# Substitutions in a minibinder against a DUF3781 domain-containing protein

The surface that this binder covers on its target, a DUF3781 domain-containing protein, has two parts: a helix with a methionine among charged side chains, and a neighbouring region of mostly polar strands and loops. The binder is a 91-residue miniprotein. Every structure and outcome here is predicted by computation, and none was measured experimentally.

Target sequence: MFDKTSGNKIAEEKILLDHMDKIHTTEMGVERIKKNLKIEDADVVEYCKNRILEKNCKIYKQGKNWYCETDHVKITINSYSYTIITAHIKKRNEREDFRAVAE

Starting binder: SEEERFVELYLRALLADTGLEGASEAERERYRREIRREIREFRRNPEAAQFLGVVYVDADGNLKGLLGEPPPDAPPVTAEDFDKFVRLAAQ

Predicted complex (target, then binder):
């Protein structure tokens, strides 16, 4: 936290967390997120905000996007506009099953 | 135009991916307007297009997209790559 070589990373996470009220998405974004997260009747923006606020959510910036990653979901936010571009359920748990087919 | 053809390709892919092929013409027009805005943003932020599978570089080094899955090691897409793919896909 007081590592002078990491100052920009800490600043970027703080910027997102200080401006959570600016987070929004588009009409397409709503439908994309509903499909990807398999949620039907939920405020997708509030759902994503709650994931971002989880204690173990990893928040980092890469290029012009913030990525917010929990154990189960990854949320991608345009850091210039605060727009949630998309969100996905993480799929990497089942590597052993896929490997049995290939090798 | 090439861009408008790309808008139609993207819309078709989006509706198929989300299961919304039954969308009304009014809904489709709203999606087209959003897609046009998104294309402008992809030129500023090509990483978003790549993450969404709209444009990416495949394992052979070729431009692919419209909601496929990029390889894990795919090199970053540039704005020039995005514009090239729009032209190629629209043919």
């Amino acid at each position: 936290m007081f590592d002078k070589t990491s100052g920009n990373k800490i600043a970027e996470e703080k910027i997102l967390l200080d401006h959570m009220d600016k987070i929004h998405t588009t009409e397409m974004g709503v439908e994309r997120i509903k499909k990807n997260l398999k949620i039907e009747d939920a405020d997708v923006v509030e759902y994503c905000k709650n994931r971002i606020l989880e204690k173990n959510c990893k928040i980092y910036k890469q290029g012009k996007n913030w990525y917010c990653e929990t154990d189960h979901v990854k949320i991608t936010i345009n850091s210039y506009s605060y727009t949630i571009i998309t969100a996905h359920i993480k799929k990497r748990n089942e590597r052993e099953d896929f490997r049995a087919v290939a090798e | 135009s090439e861009e408008e053809r790309f808008v139609e390709l993207y819309l078709r892919a989006l509706l198929a991916d989300t299961g919304l092929e039954g969308a009304s013409e009014a809904e489709r027009e709203r999606y087209r307007r959003e897609i046009r805005r998104e294309i402008r943003e992809f030129r500023r932020n090509p990483e978003a297009a790549q993450f969404l599978g709209v444009v990416y570089v495949d394992a052979d080094g070729n431009l692919k997209g419209l909601l496929g899955e990029p390889p894990p090691d795919a090199p970053p897409v540039t704005a020039e790559d995005f514009d090239k793919f729009v032209r190629l896909a629209a043919q």

In the starting model, binder helices 1 and 2 lie against the target helix around Glu27, Met28 and Glu31, while binder helix 3 reaches the strand residues Ile85, Thr86 and His88 of the target. Each step is built on, and compared with, the best design so far, called the current lead.

## 1. Leucine 14 to phenylalanine

Changing leucine 14 to phenylalanine in binder helix 1 gives a large predicted gain. The leucine rested against target Met28 alone, whereas the phenylalanine reaches both Met28 and Glu31, and the binder adopts a different pose. A broad aromatic ring plausibly covers more of the methionine and the carbon stem of the glutamate. This variant becomes the current lead.

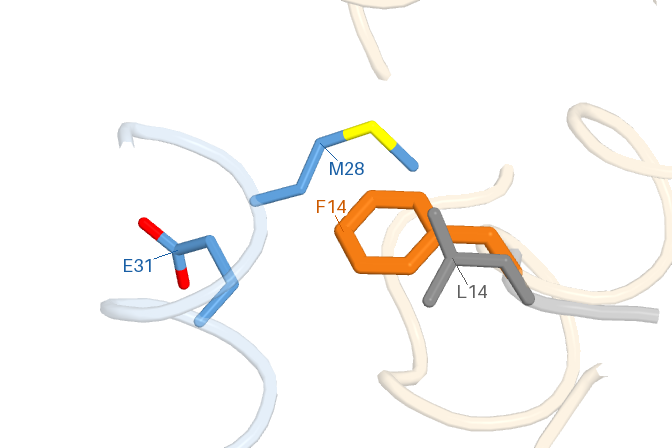
Binder leucine 14 (gray) to phenylalanine (orange), with target Met28 and Glu31 (blue). In every panel, a dashed line is a polar contact in that particular model; the text counts only contacts that most of the models share.

## 2. Glutamate 34 to methionine

With glutamate 34 to methionine in binder helix 2, the modelled interaction gets much weaker. The glutamate hydrogen-bonds to target Thr26 and to the backbone of target Met28. Methionine touches both, along with target Glu27, but makes neither bond. The pose shifts, and binder backbone hydrogen bonds to target Lys64 and Asn78 also disappear. A carboxylate suits the exposed backbone amides at the start of a helix, and nonpolar contact appears to be a poor replacement. Glu34 stays.

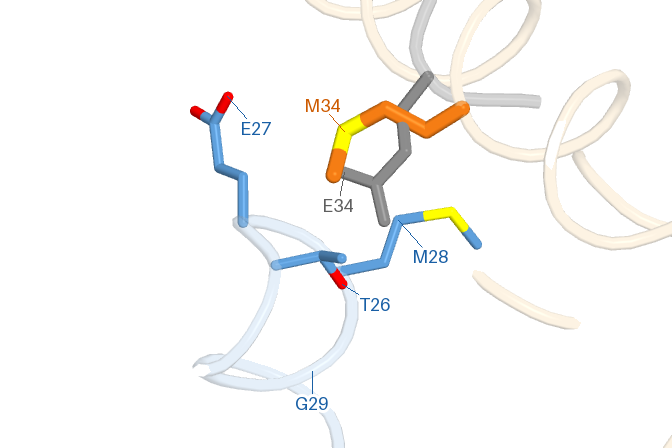
Binder glutamate 34 to methionine, beside target Thr26, Glu27, Met28 and Gly29.

## 3. Glutamate 34 to aspartate

At the same position, glutamate 34 to aspartate underperforms in silico. Aspartate keeps the charge but is one carbon shorter. It loses both hydrogen bonds and sits near the like charge of target Glu27, while binder Arg30 stops packing against that residue. Reach seems to matter as well as charge, and the current lead is retained.

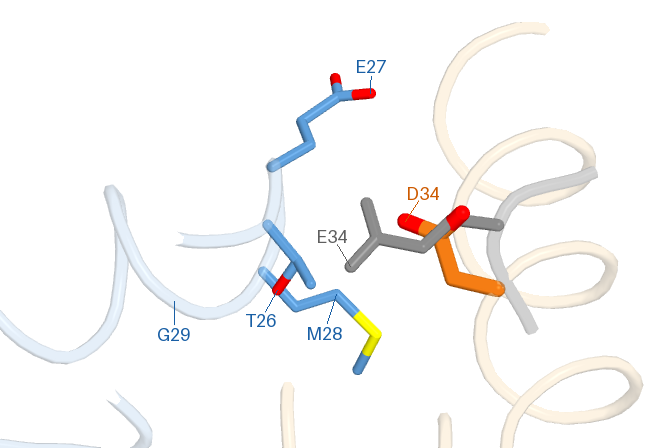
Binder glutamate 34 to aspartate, with target Thr26 through Gly29.

## 4. Arginine 30 to asparagine, glutamate 69 to tyrosine

Together, arginine 30 to asparagine in helix 2 and glutamate 69 to tyrosine in a binder loop are predicted to be very damaging. The arginine formed a salt bridge with target Glu27, and the glutamate hydrogen-bonded to target Thr76 while lying against Thr86 and His88. The variant cannot be placed reliably on the target, so its contacts are unknown. Either substitution could be responsible, and neither is kept.

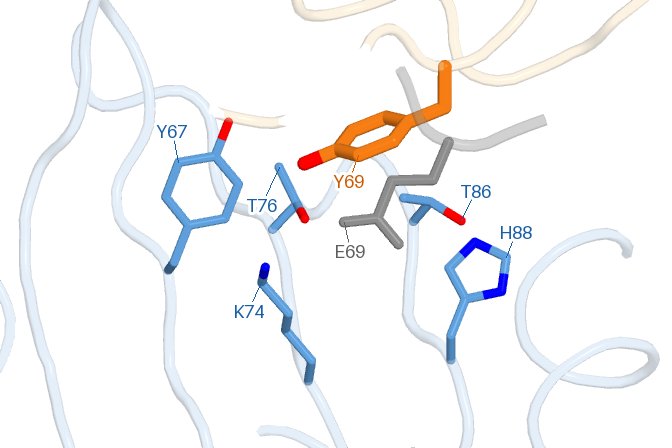
Binder glutamate 69 to tyrosine, overlaid on the current lead's pose near target Thr76, Thr86 and His88.

## 5. Glutamine 50 to serine

Glutamine 50 to serine, in binder helix 3, leaves the modelled interaction about the same. Serine preserves the glutamine's contact with target Thr83 and adds hydrogen bonds to target Ser81 and Thr83, while binder Arg30 loses its packing against target Glu27. Surface hydrogen bonds compete with water, which may be why they add so little. The current lead stands.

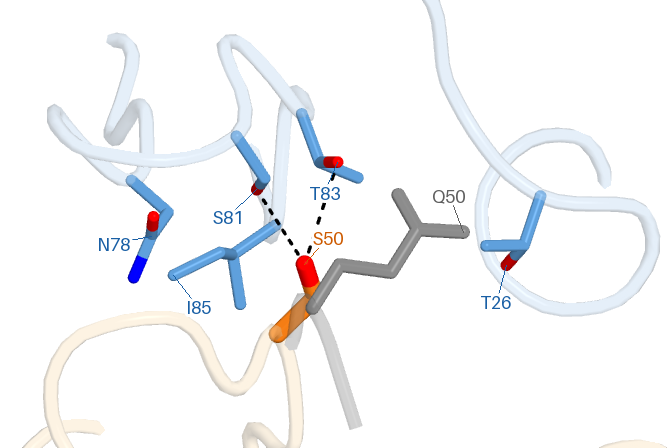
Binder glutamine 50 to serine, near target Asn78, Ser81 and Thr83.

## 6. Tyrosine 10 to methionine, glutamine 50 to tyrosine

Pairing tyrosine 10 to methionine in helix 1 with glutamine 50 to tyrosine is predicted to be tolerated, with no clear gain. Binder position 10 gives up its contact with target Met28, while the new ring at position 50 spreads over target Thr26, Asn78, Thr83 and Ile85. As the pose shifts, binder Asp17 gains a backbone hydrogen bond to target Lys35, and binder Leu52 leaves target Ile85. These changes may cancel out. The pair is not carried forward.

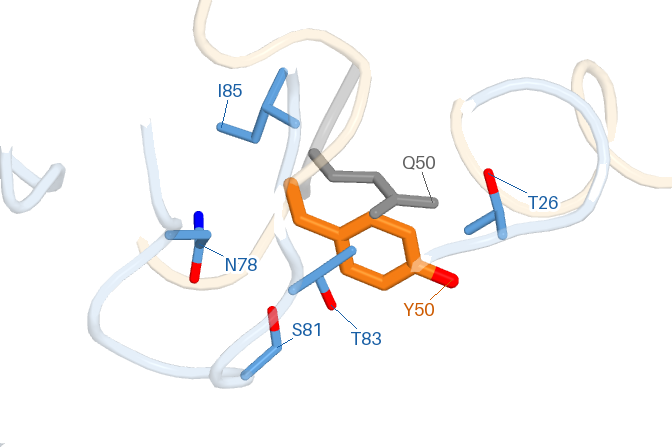
Binder glutamine 50 to tyrosine, among target Thr26, Asn78, Thr83 and Ile85.

## 7. Glutamate 34 to aspartate, alanine 48 to glycine

Combining glutamate 34 to aspartate with alanine 48 to glycine, in helix 3, brings a large predicted loss. The aspartate again lacks the hydrogen bonds and lies near negatively charged target Glu27. The alanine leaned on target Tyr80, whereas glycine only grazes that area. Aspartate alone cost less in step 3, so the glycine probably adds harm, perhaps by removing a methyl contact and loosening its helix. Both are dropped.

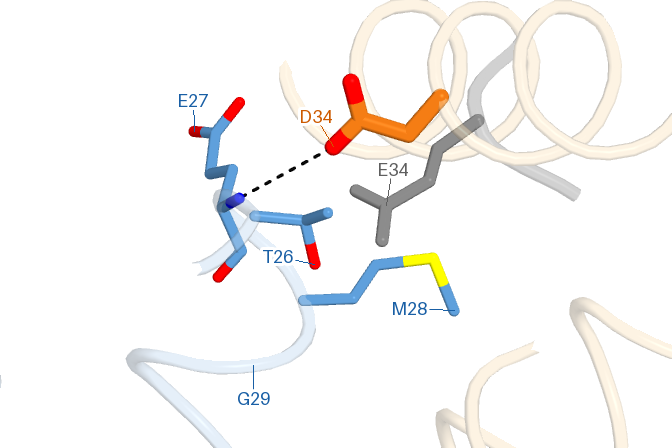
Binder glutamate 34 to aspartate, shown against target Thr26, Glu27 and Met28.

## 8. Glutamate 47 to glutamine

In binder helix 3, glutamate 47 to glutamine performs about as well as the current lead in silico. Both residues make a backbone hydrogen bond to target Asn78, and glutamine also touches target Tyr80. A bond made through the backbone can survive a change of side chain, which may explain the indifference. The glutamate is retained.

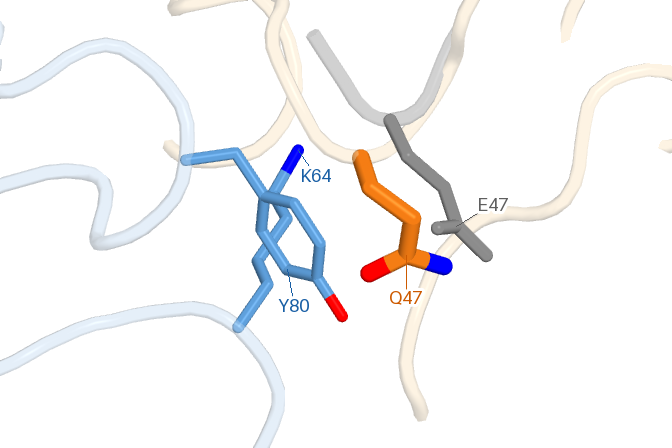
Binder glutamate 47 to glutamine, with target Lys64 and Tyr80.

## 9. Phenylalanine 14 to tyrosine, leucine 20 to tyrosine

Phenylalanine 14 to tyrosine, together with leucine 20 to tyrosine in the loop after helix 1, is expected to hurt badly. Both original side chains lay against target Glu31, and neither tyrosine does. Binder Tyr14 still touches target Met28 and hydrogen-bonds to its backbone, but binder Tyr20 finds no lasting partner. The pose moves, and binder Glu69 loses contact with target His88. Uncovering Glu31 is a plausible cause, although the two effects cannot be separated. The current lead is unchanged.

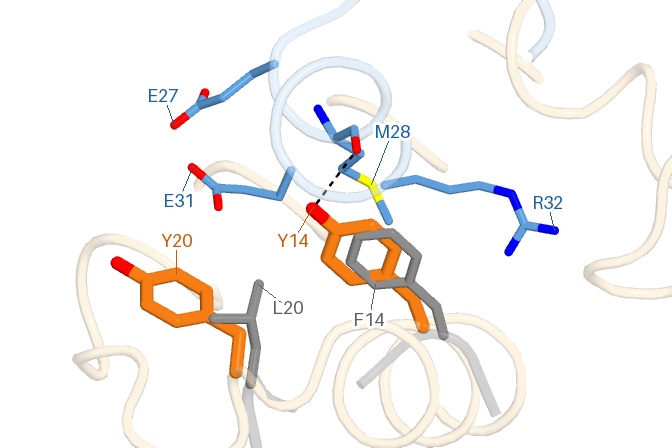
Binder phenylalanine 14 to tyrosine and leucine 20 to tyrosine, around target Met28 and Glu31.

## 10. Threonine 18 to asparagine, tyrosine 31 to serine

When threonine 18 to asparagine in helix 1 accompanies tyrosine 31 to serine in helix 2, the variant underperforms by a wide margin in silico. The threonine contacted target Glu31, and the tyrosine covered target Glu27 and Met28. No trustworthy pose emerges for the variant. Serine is too small to fill a ring's place, but the asparagine could also contribute. Neither is adopted.

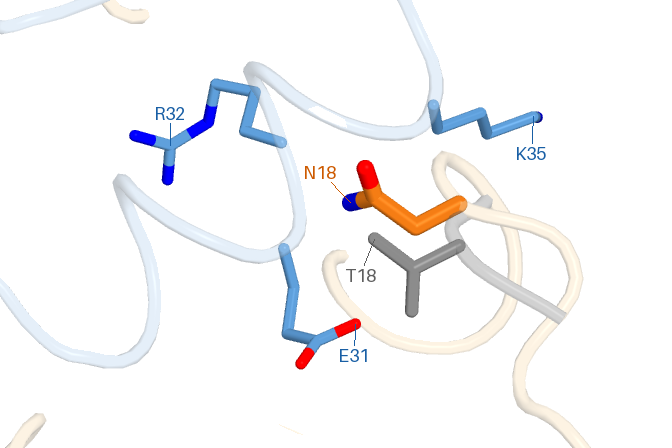
Binder threonine 18 to asparagine, near target Glu31, Arg32 and Lys35.

## 11. Tyrosine 31 to glycine, glutamate 69 to phenylalanine

Tyrosine 31 to glycine plus glutamate 69 to phenylalanine makes the modelled interaction far weaker. The binder's placement is too uncertain to assign new contacts. Glycine removes the ring that covered target Glu27 and Met28, and phenylalanine cannot reproduce the glutamate's hydrogen bond to target Thr76. This fits a role for binder Tyr31, though neither this step nor step 10 isolates it. The pair is set aside.

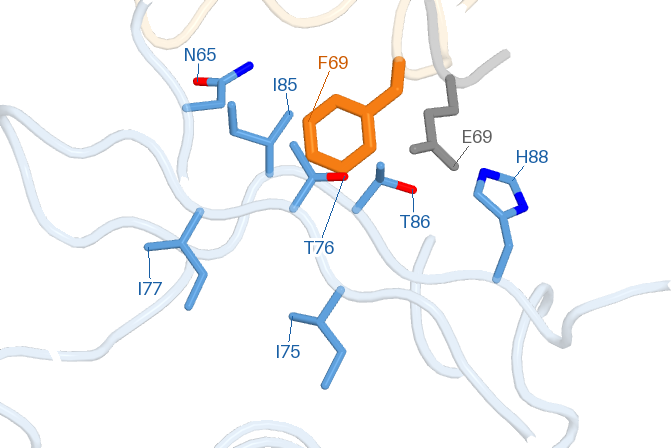
Binder glutamate 69 to phenylalanine, overlaid on the current lead's pose near target Thr76, Thr86 and His88.

## 12. Glutamate 27 to lysine, phenylalanine 51 to alanine

Carrying the binder's own glutamate 27 to lysine in helix 2 and phenylalanine 51 to alanine in helix 3, this variant far outperforms the current lead in silico. Neither old residue held a steady target contact in that lead. The lysine only brushes target Glu27, while the alanine settles against target Thr76.

The pose shifts. Binder Glu38 gains a salt bridge with target Arg32, and target Lys64 gains a backbone hydrogen bond with binder Arg44 and contact with binder Asn45. In exchange, binder Tyr10 and Arg30 lose packing contacts, and binder Pro46 loses its backbone bond to Lys64.

The smaller alanine may let the binder seat better, and the lysine may suit the nearby negative charge, but neither can be credited alone. Both join Phe14 in the new current lead.

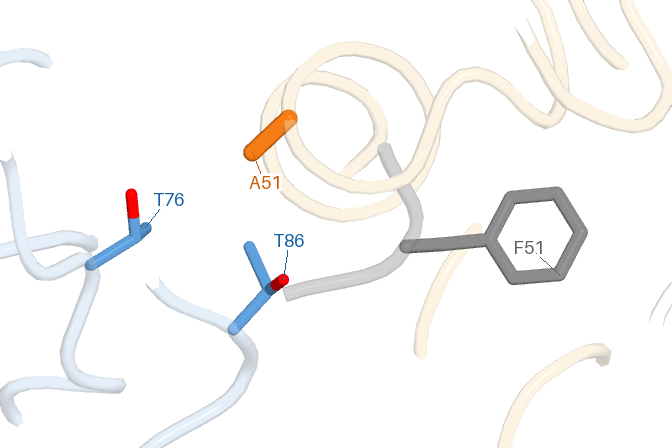
Binder phenylalanine 51 to alanine beside target Thr76 and Thr86, with the earlier binder overlaid on the variant's pose.

## 13. Aspartate 17 to methionine

Aspartate 17 to methionine, in binder helix 1, is predicted to be neutral. A salt bridge with target Lys35 gives way to packing against target Arg32. Exposed salt bridges are often worth little, so the trade may be an even one. The current lead keeps Asp17.

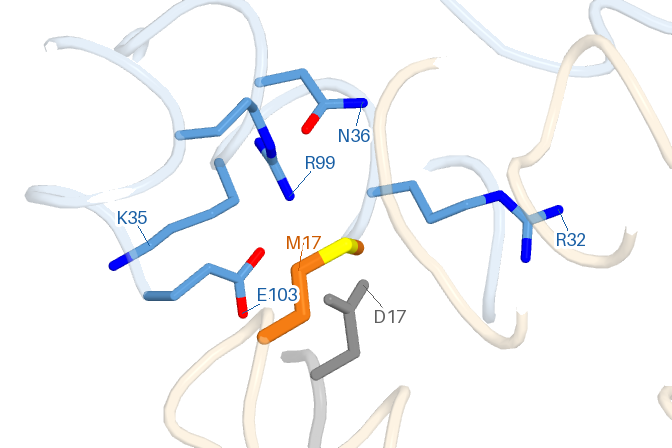
Binder aspartate 17 to methionine, with target Arg32, Lys35 and Asn36.

## 14. Arginine 30 to methionine, asparagine 45 to valine

Arginine 30 to methionine and asparagine 45 to valine, the latter in the loop after helix 2, together produce a predicted loss. Methionine touches target Glu27 without the arginine's salt bridge. Valine contacts target Lys64 and Tyr80 but lacks the asparagine's hydrogen bond to target Asn65. Elsewhere, binder Glu34 trades its bond to target Thr26 for one to the backbone of Glu27, and binder Glu47 loses its bond to target Gln62. Added packing, including binder Tyr10 on target Met28, apparently fails to repay the polar losses. Neither substitution is kept.

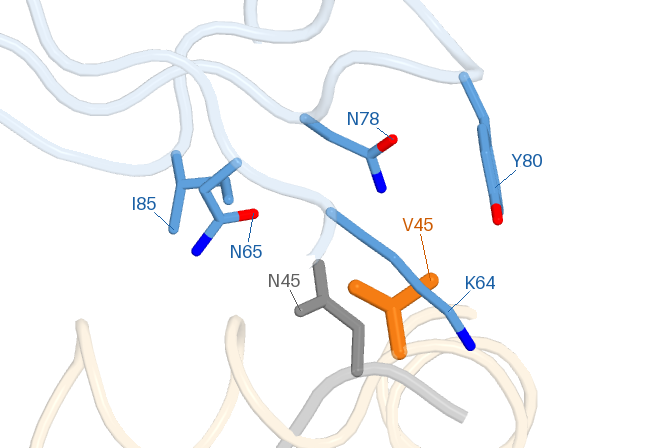
Binder asparagine 45 to valine, near target Lys64, Asn65 and Tyr80.

## 15. Glutamate 69 to arginine

Reversing a loop charge with glutamate 69 to arginine is expected neither to help nor to hurt. In the current lead, the glutamate forms a salt bridge with target Lys91. Arginine pairs with target Glu94 instead, lies along His88 and Lys91, and hydrogen-bonds to the backbone of Ile89. This edge of the target offers partners for either charge, which may explain the tolerance. Glu69 remains.

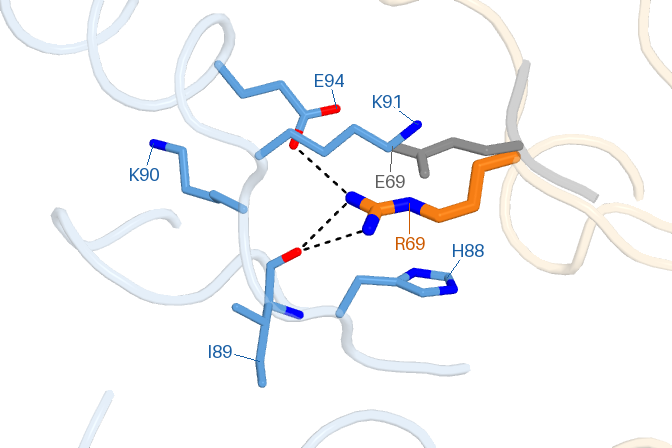
Binder glutamate 69 to arginine, with target His88, Ile89, Lys91 and Glu94.

## 16. Glutamate 47 to leucine

After glutamate 47 to leucine in helix 3, the modelled interaction is essentially unchanged. A hydrogen bond to target Gln62 becomes a packing contact with the same residue. As in step 8, the position does not seem to need a charge. The substitution is not taken up.

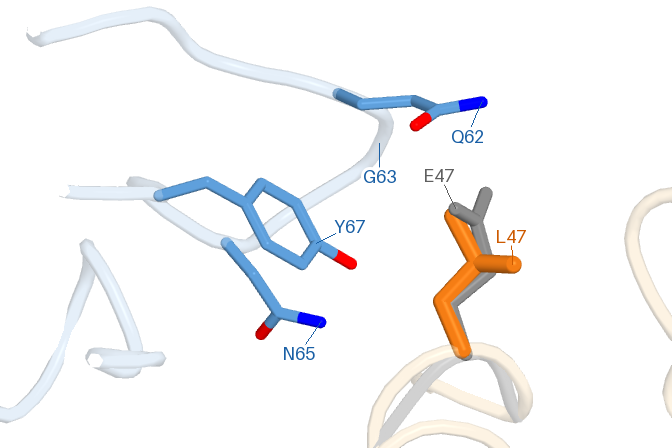
Binder glutamate 47 to leucine, beside target Gln62, Asn65 and Tyr67.

## The best design and what the predictions favor

The best design comes from step 12 and far outperforms the start in silico. It carries leucine 14 to phenylalanine, glutamate 27 to lysine and phenylalanine 51 to alanine.

Final binder: SEEERFVELYLRAFLADTGLEGASEAKRERYRREIRREIREFRRNPEAAQALGVVYVDADGNLKGLLGEPPPDAPPVTAEDFDKFVRLAAQ

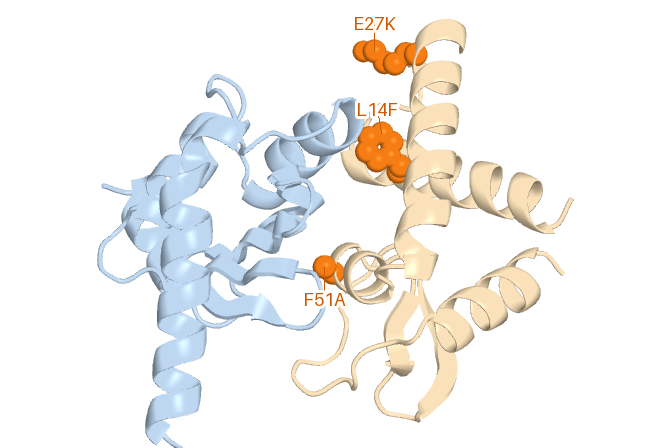
The final complex, with the target in pale blue, the binder in pale orange and the side chains that differ from the start as orange spheres.

On the target helix, the predictions favor nonpolar cover over Met28 and the stem of Glu31. Phenylalanine at binder position 14 has the clearest support, with binder Thr18, Leu20, Tyr31 and Ile35 completing the patch. They also favor glutamate at binder position 34, long and polar enough to bond with target Thr26 and the Met28 backbone. Both aspartate and methionine fall short there.

Toward the strands, the favored design has a small alanine at binder position 51, tested only alongside lysine at 27, while binder Leu52 packs between the target's helix and strand. Polar pairs surround these contacts: binder Arg30, Glu38 and Asn45 meet target Glu27, Arg32 and Asn65, respectively.

Paired substitutions argue, less certainly, against shrinking binder Tyr31, placing glycine at 48, putting tyrosines at 14 and 20, making 30 and 45 nonpolar, or introducing an aromatic ring at 69. Binder positions 17, 47 and 50 are predicted to accept different side chains, and 69 either charge, but new contacts there bring no clear predicted gain.